Refining an antibody against the Yersinia YopE regulator

A helical tyrosine, with aliphatic side chains and several glutamates nearby, marked the site where an antibody Fv was modelled against the YopE regulator of Yersinia enterocolitica. The structures and binding effects described here, however plausible, were computed and not measured.

Target sequence: MYSFEQAITQLFQQLSLSIPDTIEPVIGVKVGEFACHITEHPVGQILMFTLPSLDNNNEKETLLSHNIFSQDILKPILSWDEVGGHPVLWNRQPLNNLDNNSLYTQLEMLVQGAERLQTSSLISPPRSFS

Starting antibody: VH: QVQLQESGPGLVKPSETLSLTCTVSGFRVGDENGHWVRQAPGKGLEWLGVIRDDGSTYYNTPFTSRLTISVDTSKNQFSLKLSSVTAADTAVYYCAREFIIFLSHWGQGTLVTVSS VL: EIVLTQSPDFQSVTPKEKVTITCRASQSVKVNLHWYQQKPDQSPKLLIKHITNLNSGIPSRFSGSGSGTDFTLTINSLEAEDAATYYCQQNDSDPYTFGQGTKLEIK

Predicted complex (target, then binder):
């Protein structure tokens, strides 16, 4: 069983990052182009989130299908933050059942989810077919 | 979805430069680390080097004088050049994406034969 | 440079048996020891991250253990599709290095 600070320390070791002298309440980790944020919210739970880029032309049904229920509690959820006016991709797990790999796996799942949502930056030109 | 594909000549003459390109989709080459790994026929994997998201490179010690890894962000490609090749450089060459800190996505590999 | 030495180089195994492959590092690699599987004519595939962490989609019959310099990959109840060459790999320090490989064949 880990505290938030112990869990962040373990994560930073697995990422080969320098462990800061003071663990801030919200931790930022950049993975590729994705700025990921890690915090304890609500108390007793680890929340991770990132702000994904979405194609403006996606239909609501397509976006909602992303959120189909899953047996994997770490599968990220795509939400709209009405206060901030932007989409948010996030996942959450209880602090009290963590192991050495828990936060790494949570971060990995978040980044994988963000990548799957990213479609418009790699538009292929049309190709003829015979 | 993430894909990597190696391309380049399959045959290179001794003393010339081996040149390969890795074409990438599903991520931007300037935002993540790109690796080259090779495997001589019947042998194990040999790590060649990396180009990192800040443009820095690190080459495995035997290759520091001969190896150049570069990136072309406009084409979403990174490349390998190995100068002064010999028959010992005959191998399957893989490009690989470092996802977070692992080589989780690999190209299909391309055989390069060094022969007269 | 960190040298990784695997044992055995080759093993012929009956299906459903337990297989153990070891990897010894010339110096501590901390938690930064990973395992890859390479089937014939295929690219390597990541199996296990950070000694014990199964990569997504890897069957639970695979497990890893060890610490510091001595590491083990275990396949509990081998299946025919597990015939492959297995590599340990470290990225604790540059250059990244691989073990020499362990080839598993099915009897």
């Amino acid at each position: 069983m880990y505290s938030f600070e112990q869990a962040i320390t373990q994560l930073f070791q697995q990422l080969s990052l320098s462990i800061p002298d003071t663990i801030e309440p919200v931790i930022g980790v950049k993975v590729g182009e994705f700025a990921c944020h890690i915090t304890e919210h609500p108390v007793g739970q680890i929340l991770m989130f990132t702000l994904p880029s979405l194609d403006n032309n996606n239909e609501k049904e397509t976006l909602l299908s992303h959120n189909i229920f899953s047996q994997d509690i770490l599968k990220p959820i795509l939400s709209w933050d009405e206060v901030g006016g932007h989409p948010v991709l996030w996942n959450r797990q209880p602090l009290n059942n963590l192991d050495n790999n828990s936060l790494y796996t949570q971060l990995e799942m978040l980044v994988q989810g963000a990548e799957r949502l990213q479609t418009s930056s790699l538009i292929s030109p049309p190709r003829s077919f015979s | 979805q993430v894909q990597l594909q190696e391309s380049g000549p399959g045959l290179v003459k001794p003393s010339e430069t081996l040149s390969l390109t890795c074409t990438v989709s599903g991520f931007r080459v300037g935002d993540e680390n790109g690796h080259w790994v090779r495997q001589a026929p019947g042998k194990g994997l040999e790590w060649l080097g990396v180009i990192r998201d800040d443009g820095s490179t690190y080459y495995n010690t035997p290759f520091t004088s001969r190896l150049t890894i570069s990136v072309d962000t406009s084409k979403n490609q990174f490349s390998l050049k190995l100068s002064s090749v010999t028959a010992a450089d005959t191998a399957v060459y893989y490009c690989a994406r470092e996802f977070i800190i692992f080589l989780s996505h690999w190209g299909q590999g391309t055989l390069v034969t060094v022969s007269s | 440079e960190i040298v990784l030495t695997q044992s055995p180089d080759f093993q012929s195994v009956t299906p459903k048996e337990k297989v153990t492959i070891t990897c010894r590092a010339s110096q501590s690699v901390k938690v930064n020891l990973h395992w890859y599987q390479q089937k014939p004519d295929q690219s390597p595939k990541l199996l296990i991250k950070h000694i014990t962490n199964l990569n997504s989609g890897i069957p639970s019959r695979f497990s890893g253990s060890g610490s510091g310099t001595d590491f083990t990959l275990t396949i509990n109840s081998l299946e025919a599709e597990d015939a492959a060459t297995y590599y340990c790999q470290q990225n604790d320090s540059d250059p990244y290095t691989f073990g020499q490989g362990t080839k598993l064949e099915i009897k």

Antibody residues are labelled HC (heavy chain) or LC (light chain) and numbered sequentially along each chain. Each mutant was built on the working design, meaning the best one so far.

The first mutant combined LC V31L in CDR-L1 with LC H50Q in CDR-L2, and its predicted effect was to reduce binding sharply. LC His50 had hydrogen-bonded to the backbone of target Gln14 and rested against target Tyr104, while LC Val31 only grazed the surface. The mutant had no reliable pose. Losing the histidine's contacts was a plausible cause, but the replacements were not separated, and both were dropped.

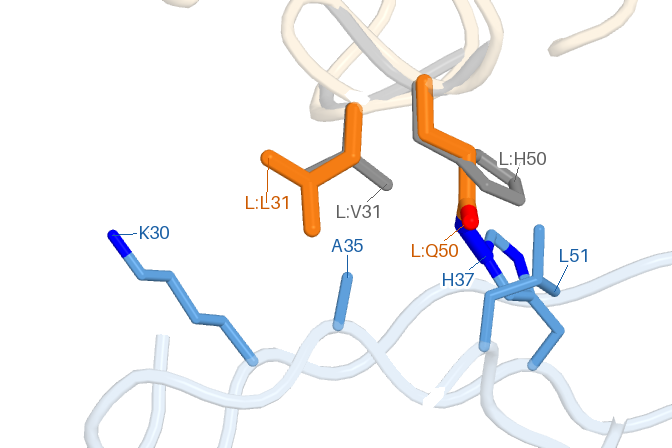
LC V31L and H50Q, with the old binder overlaid on the new pose, old side chains in gray, new ones in orange, and target Lys30, Ala35, His37 and Leu51 in blue. In every panel, a dashed line is a polar contact in that particular model; a bond that most other predictions lack is treated as absent in the text.

With LC N53D in CDR-L2, the antibody was predicted to bind less avidly. LC Asn53 had lain against target Asn101, and with aspartate the complex could not be placed with confidence. Since the two side chains are similar in shape, the neutral amide probably mattered, and it stayed.

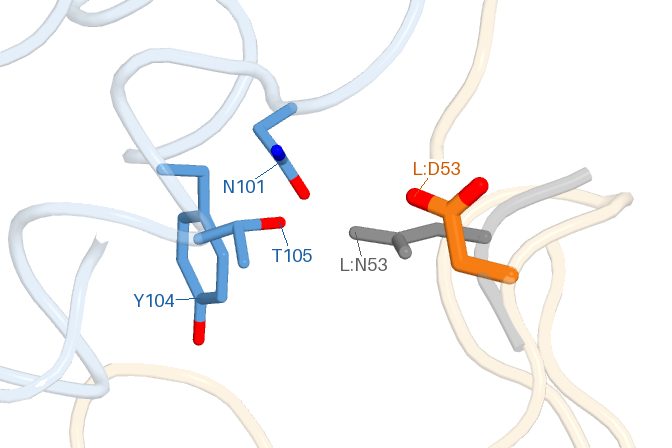
LC N53D with target Asn101, Tyr104 and Thr105.

After LC T52D, one position earlier, the antibody showed a gain in predicted affinity. Aspartate hydrogen-bonded to target Asn101, as threonine had, and HC Ile100 gained a contact with target Val31. A carboxylate may have been the stronger acceptor for that asparagine's amide. This mutant became the working design.

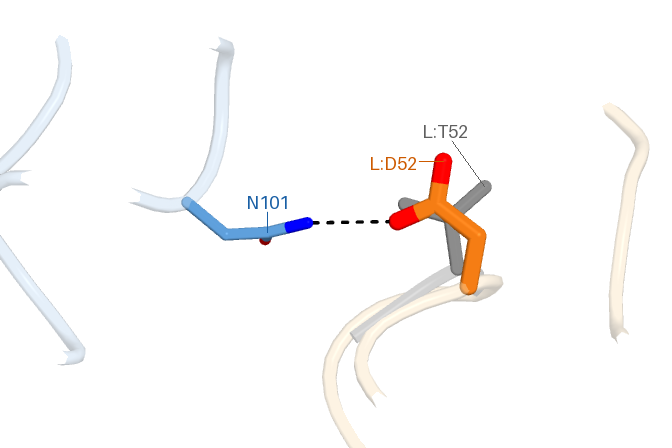
LC T52D with target Asn101.

For LC K30S in CDR-L1, computed affinity was seemingly unchanged. Lysine had only brushed target Gln13, whereas serine hydrogen-bonded to it. The HC also gained hydrogen bonds near the target's C-terminus, although HC Ile100 lost target Val31. Extra hydrogen bonds brought no clear advantage, and the replacement was not adopted.

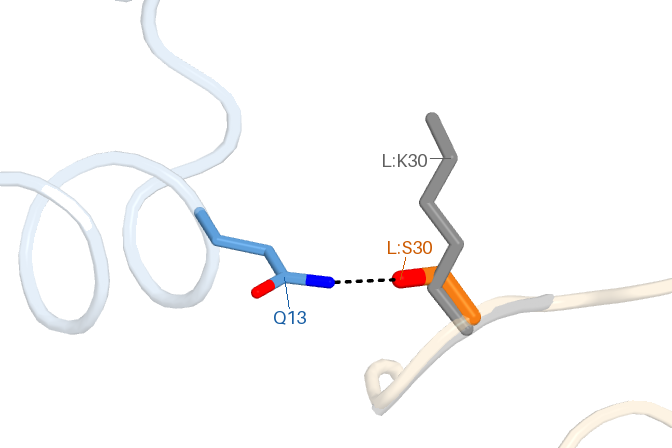
LC K30S with target Gln13.

What HC D31N in CDR-H1 and HC R97H in CDR-H3 together did to predicted binding was to reduce it greatly. HC Asp31 had sat near the like charge of target Glu33, and HC Arg97 had formed a salt bridge with target Glu115. No dependable pose remained. Histidine, shorter and mostly neutral, probably could not sustain the bridge, though the pairing left the blame uncertain. Neither was kept.

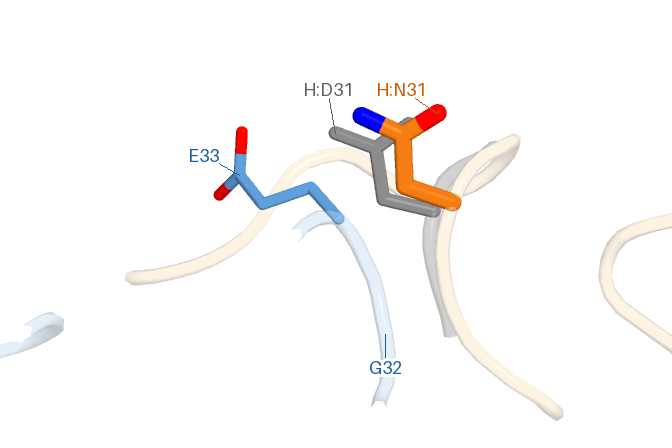
HC D31N with target Gly32 and Glu33.

With HC E32Y and LC N32H, in the first CDR of each chain, the antibody was expected to bind more avidly. HC Glu32 had faced the like charge of target Glu115; tyrosine instead hydrogen-bonded to it and leaned on target Gly32. LC His32 preserved the asparagine's hydrogen bond to target Ser16, added one to the backbone of target Gln13 and touched target Gln14. Elsewhere, HC Arg28 gained a salt bridge to target Glu33, and LC Asn53 a hydrogen bond to target Thr105. Relieved repulsion and a closer polar fit could both have helped, and the pair was carried forward.

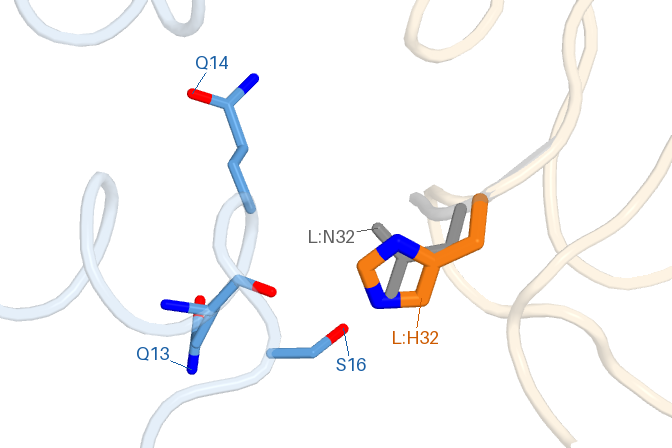
LC N32H with target Gln13, Gln14 and Ser16.

After HC I100K in CDR-H3, the model showed a large loss in affinity. Isoleucine had nestled against target Tyr104 and Glu108, and the lysine mutant found no convincing pose. Despite the nearby glutamate, this spot apparently called for a nonpolar side chain, perhaps because burying a charge is costly. The working design stood.

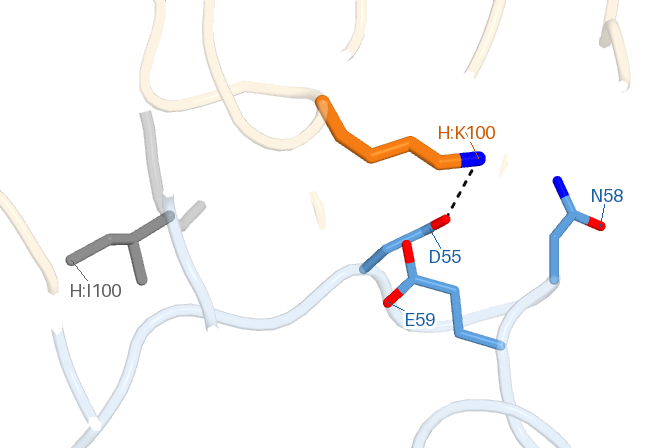
HC I100K, with the old binder overlaid on the new pose, and target Asp55, Asn58 and Glu59.

The computed affinity of the HC D31A mutant was higher than that of the working design. Alanine kept the CDR-H1 contacts with target Gly32 and Glu33 without setting a negative charge beside the glutamate. That relief presumably outweighed the lost hydrogen bond between LC Asn53 and target Thr105. The replacement was retained.

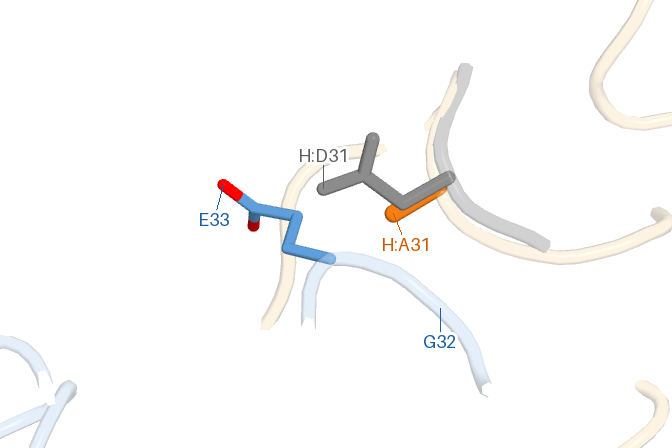
HC D31A with target Gly32 and Glu33.

The predicted effect of pairing HC I100L with LC K30S was to improve binding. Where isoleucine had met target Tyr104 and Glu108, leucine also reached target Leu15, Val31 and Leu107, and its backbone hydrogen-bonded to the tyrosine. LC Ser30 again bonded to target Gln13, while LC His32 lost its contact with target Gln14. Because the serine alone had been neutral in an earlier background, leucine was the likelier contributor, its branching perhaps better suited to this hydrophobic patch. Both entered the working design.

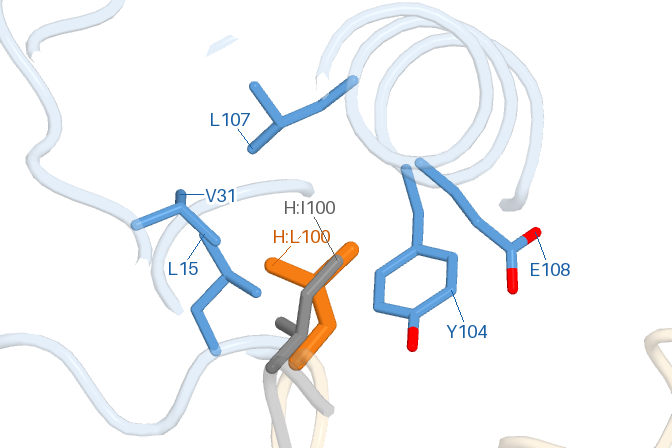
HC I100L with target Leu15, Val31, Tyr104, Leu107 and Glu108.

With HC G26L and HC A31N in CDR-H1, the antibody was predicted to bind less tightly. Leucine pressed against target Thr119, which glycine had hardly reached, and asparagine kept alanine's contacts. However, HC Arg28 lost its salt bridge to target Glu33, and HC Leu100 lost target Leu15. Either replacement might have shifted the loop, and both were discarded.

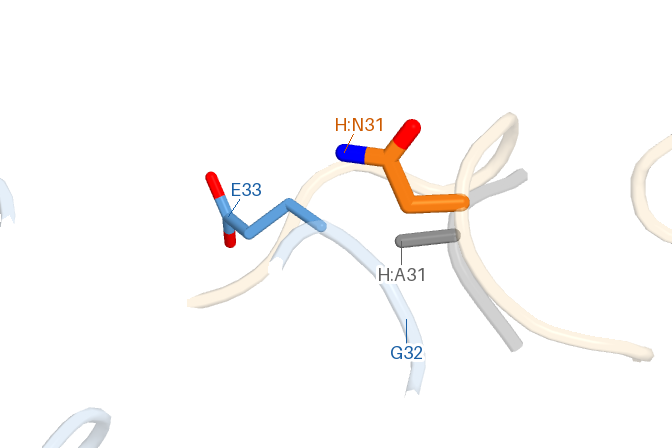
HC A31N with target Gly32 and Glu33.

After HC F102V in CDR-H3, the antibody showed a gain in modelled affinity. Phenylalanine had packed against target Tyr104, whereas the smaller valine scarcely met it. The contacts did not explain the gain, but valine joined the working design.

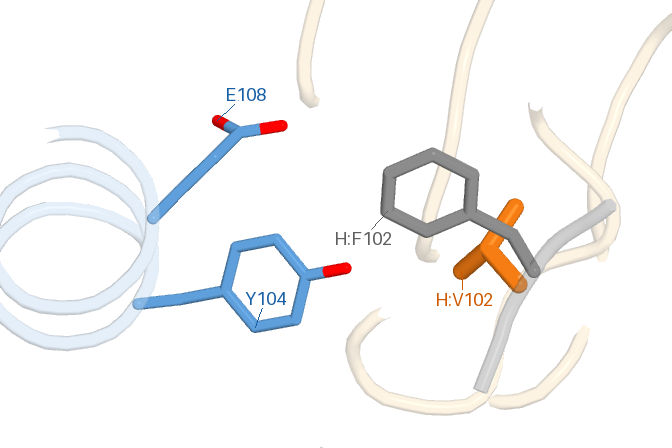
HC F102V with target Tyr104 and Glu108.

The mutant carrying HC A31S in CDR-H1 and HC I101P in CDR-H3 had about the same computed affinity as the working design. Serine touched target Gly32 but no longer Glu33, proline took over isoleucine's contact with target Leu15, and LC His32 settled against target Gln14 and Ser16. These small changes may have balanced out, and neither replacement was kept.

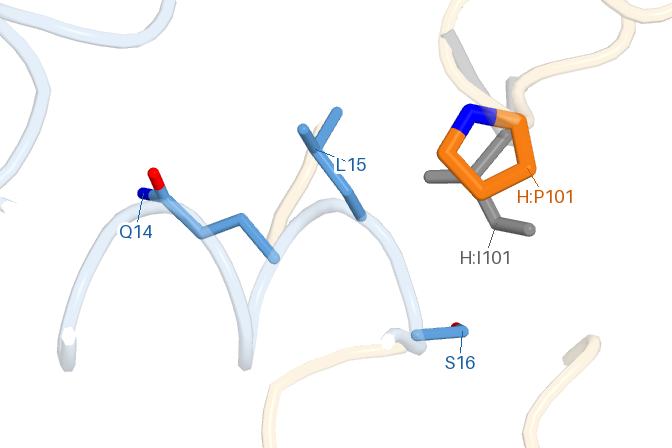
HC I101P with target Gln14, Leu15 and Ser16.

LC H50L did essentially nothing to predicted binding. Leucine gave up the hydrogen bond to the backbone of target Gln14 but still lay against that residue and target Tyr104. HC Gln1 gained contacts with target Arg116 and Thr119, while LC Val31 lost target Gln13. Packing therefore seemed more important here than the hydrogen bond. Histidine stayed.

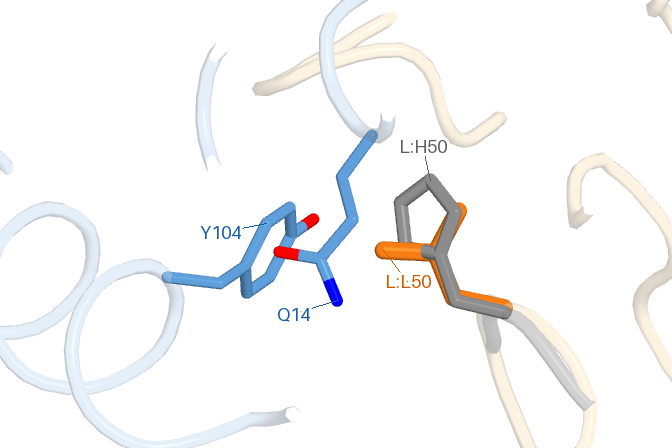
LC H50L with target Gln14 and Tyr104.

With LC S30Y, the antibody was expected to bind much as before. Tyrosine kept the hydrogen bond to target Gln13 and also packed against it, but LC Val31 lost its own contact there, suggesting an even trade. Serine was retained.

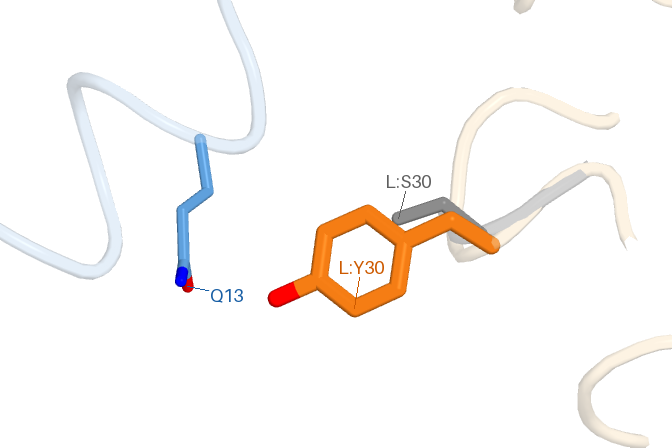
LC S30Y with target Gln13.

The best design overall carried HC D31A, E32Y, I100L and F102V with LC K30S, N32H and T52D. It was predicted to bind far better than the starting antibody, with a confidently modelled interface.

Final antibody: VH: QVQLQESGPGLVKPSETLSLTCTVSGFRVGAYNGHWVRQAPGKGLEWLGVIRDDGSTYYNTPFTSRLTISVDTSKNQFSLKLSSVTAADTAVYYCAREFLIVLSHWGQGTLVTVSS VL: EIVLTQSPDFQSVTPKEKVTITCRASQSVSVHLHWYQQKPDQSPKLLIKHIDNLNSGIPSRFSGSGSGTDFTLTINSLEAEDAATYYCQQNDSDPYTFGQGTKLEIK

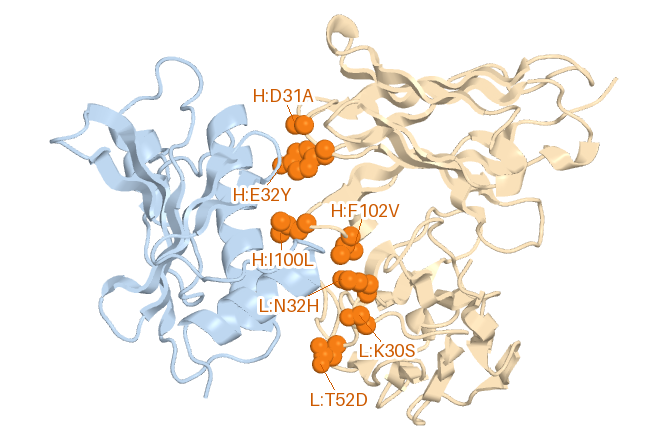
The final complex, with the target in pale blue, the antibody in pale orange and side chains that differ from the start as orange spheres.

The predictions favored a nonpolar CDR-H3 core: leucine at HC 100 among target Leu15, Val31, Tyr104 and Leu107, flanked by HC Phe99 on target Val111 and HC Ile101 on target Leu15. Valine was preferred to phenylalanine at HC 102. Around this core, HC Arg28, HC Arg97 and LC Lys49 paired with target Glu33, Glu115 and Glu108, respectively, while a small neutral residue at HC 31 and tyrosine at HC 32 suited the acidic rim. On the polar side, LC Asp52 bonded to target Asn101, LC His32 bonded to target Gln13 and Ser16, and either histidine or leucine at LC 50 supplied packing.

The predictions argued against acids facing the target's glutamates, lysine at HC 100 and aspartate at LC 53. Less certainly, since the evidence came from paired replacements, they also discouraged disturbing the arginine salt bridges or placing glutamine at LC 50.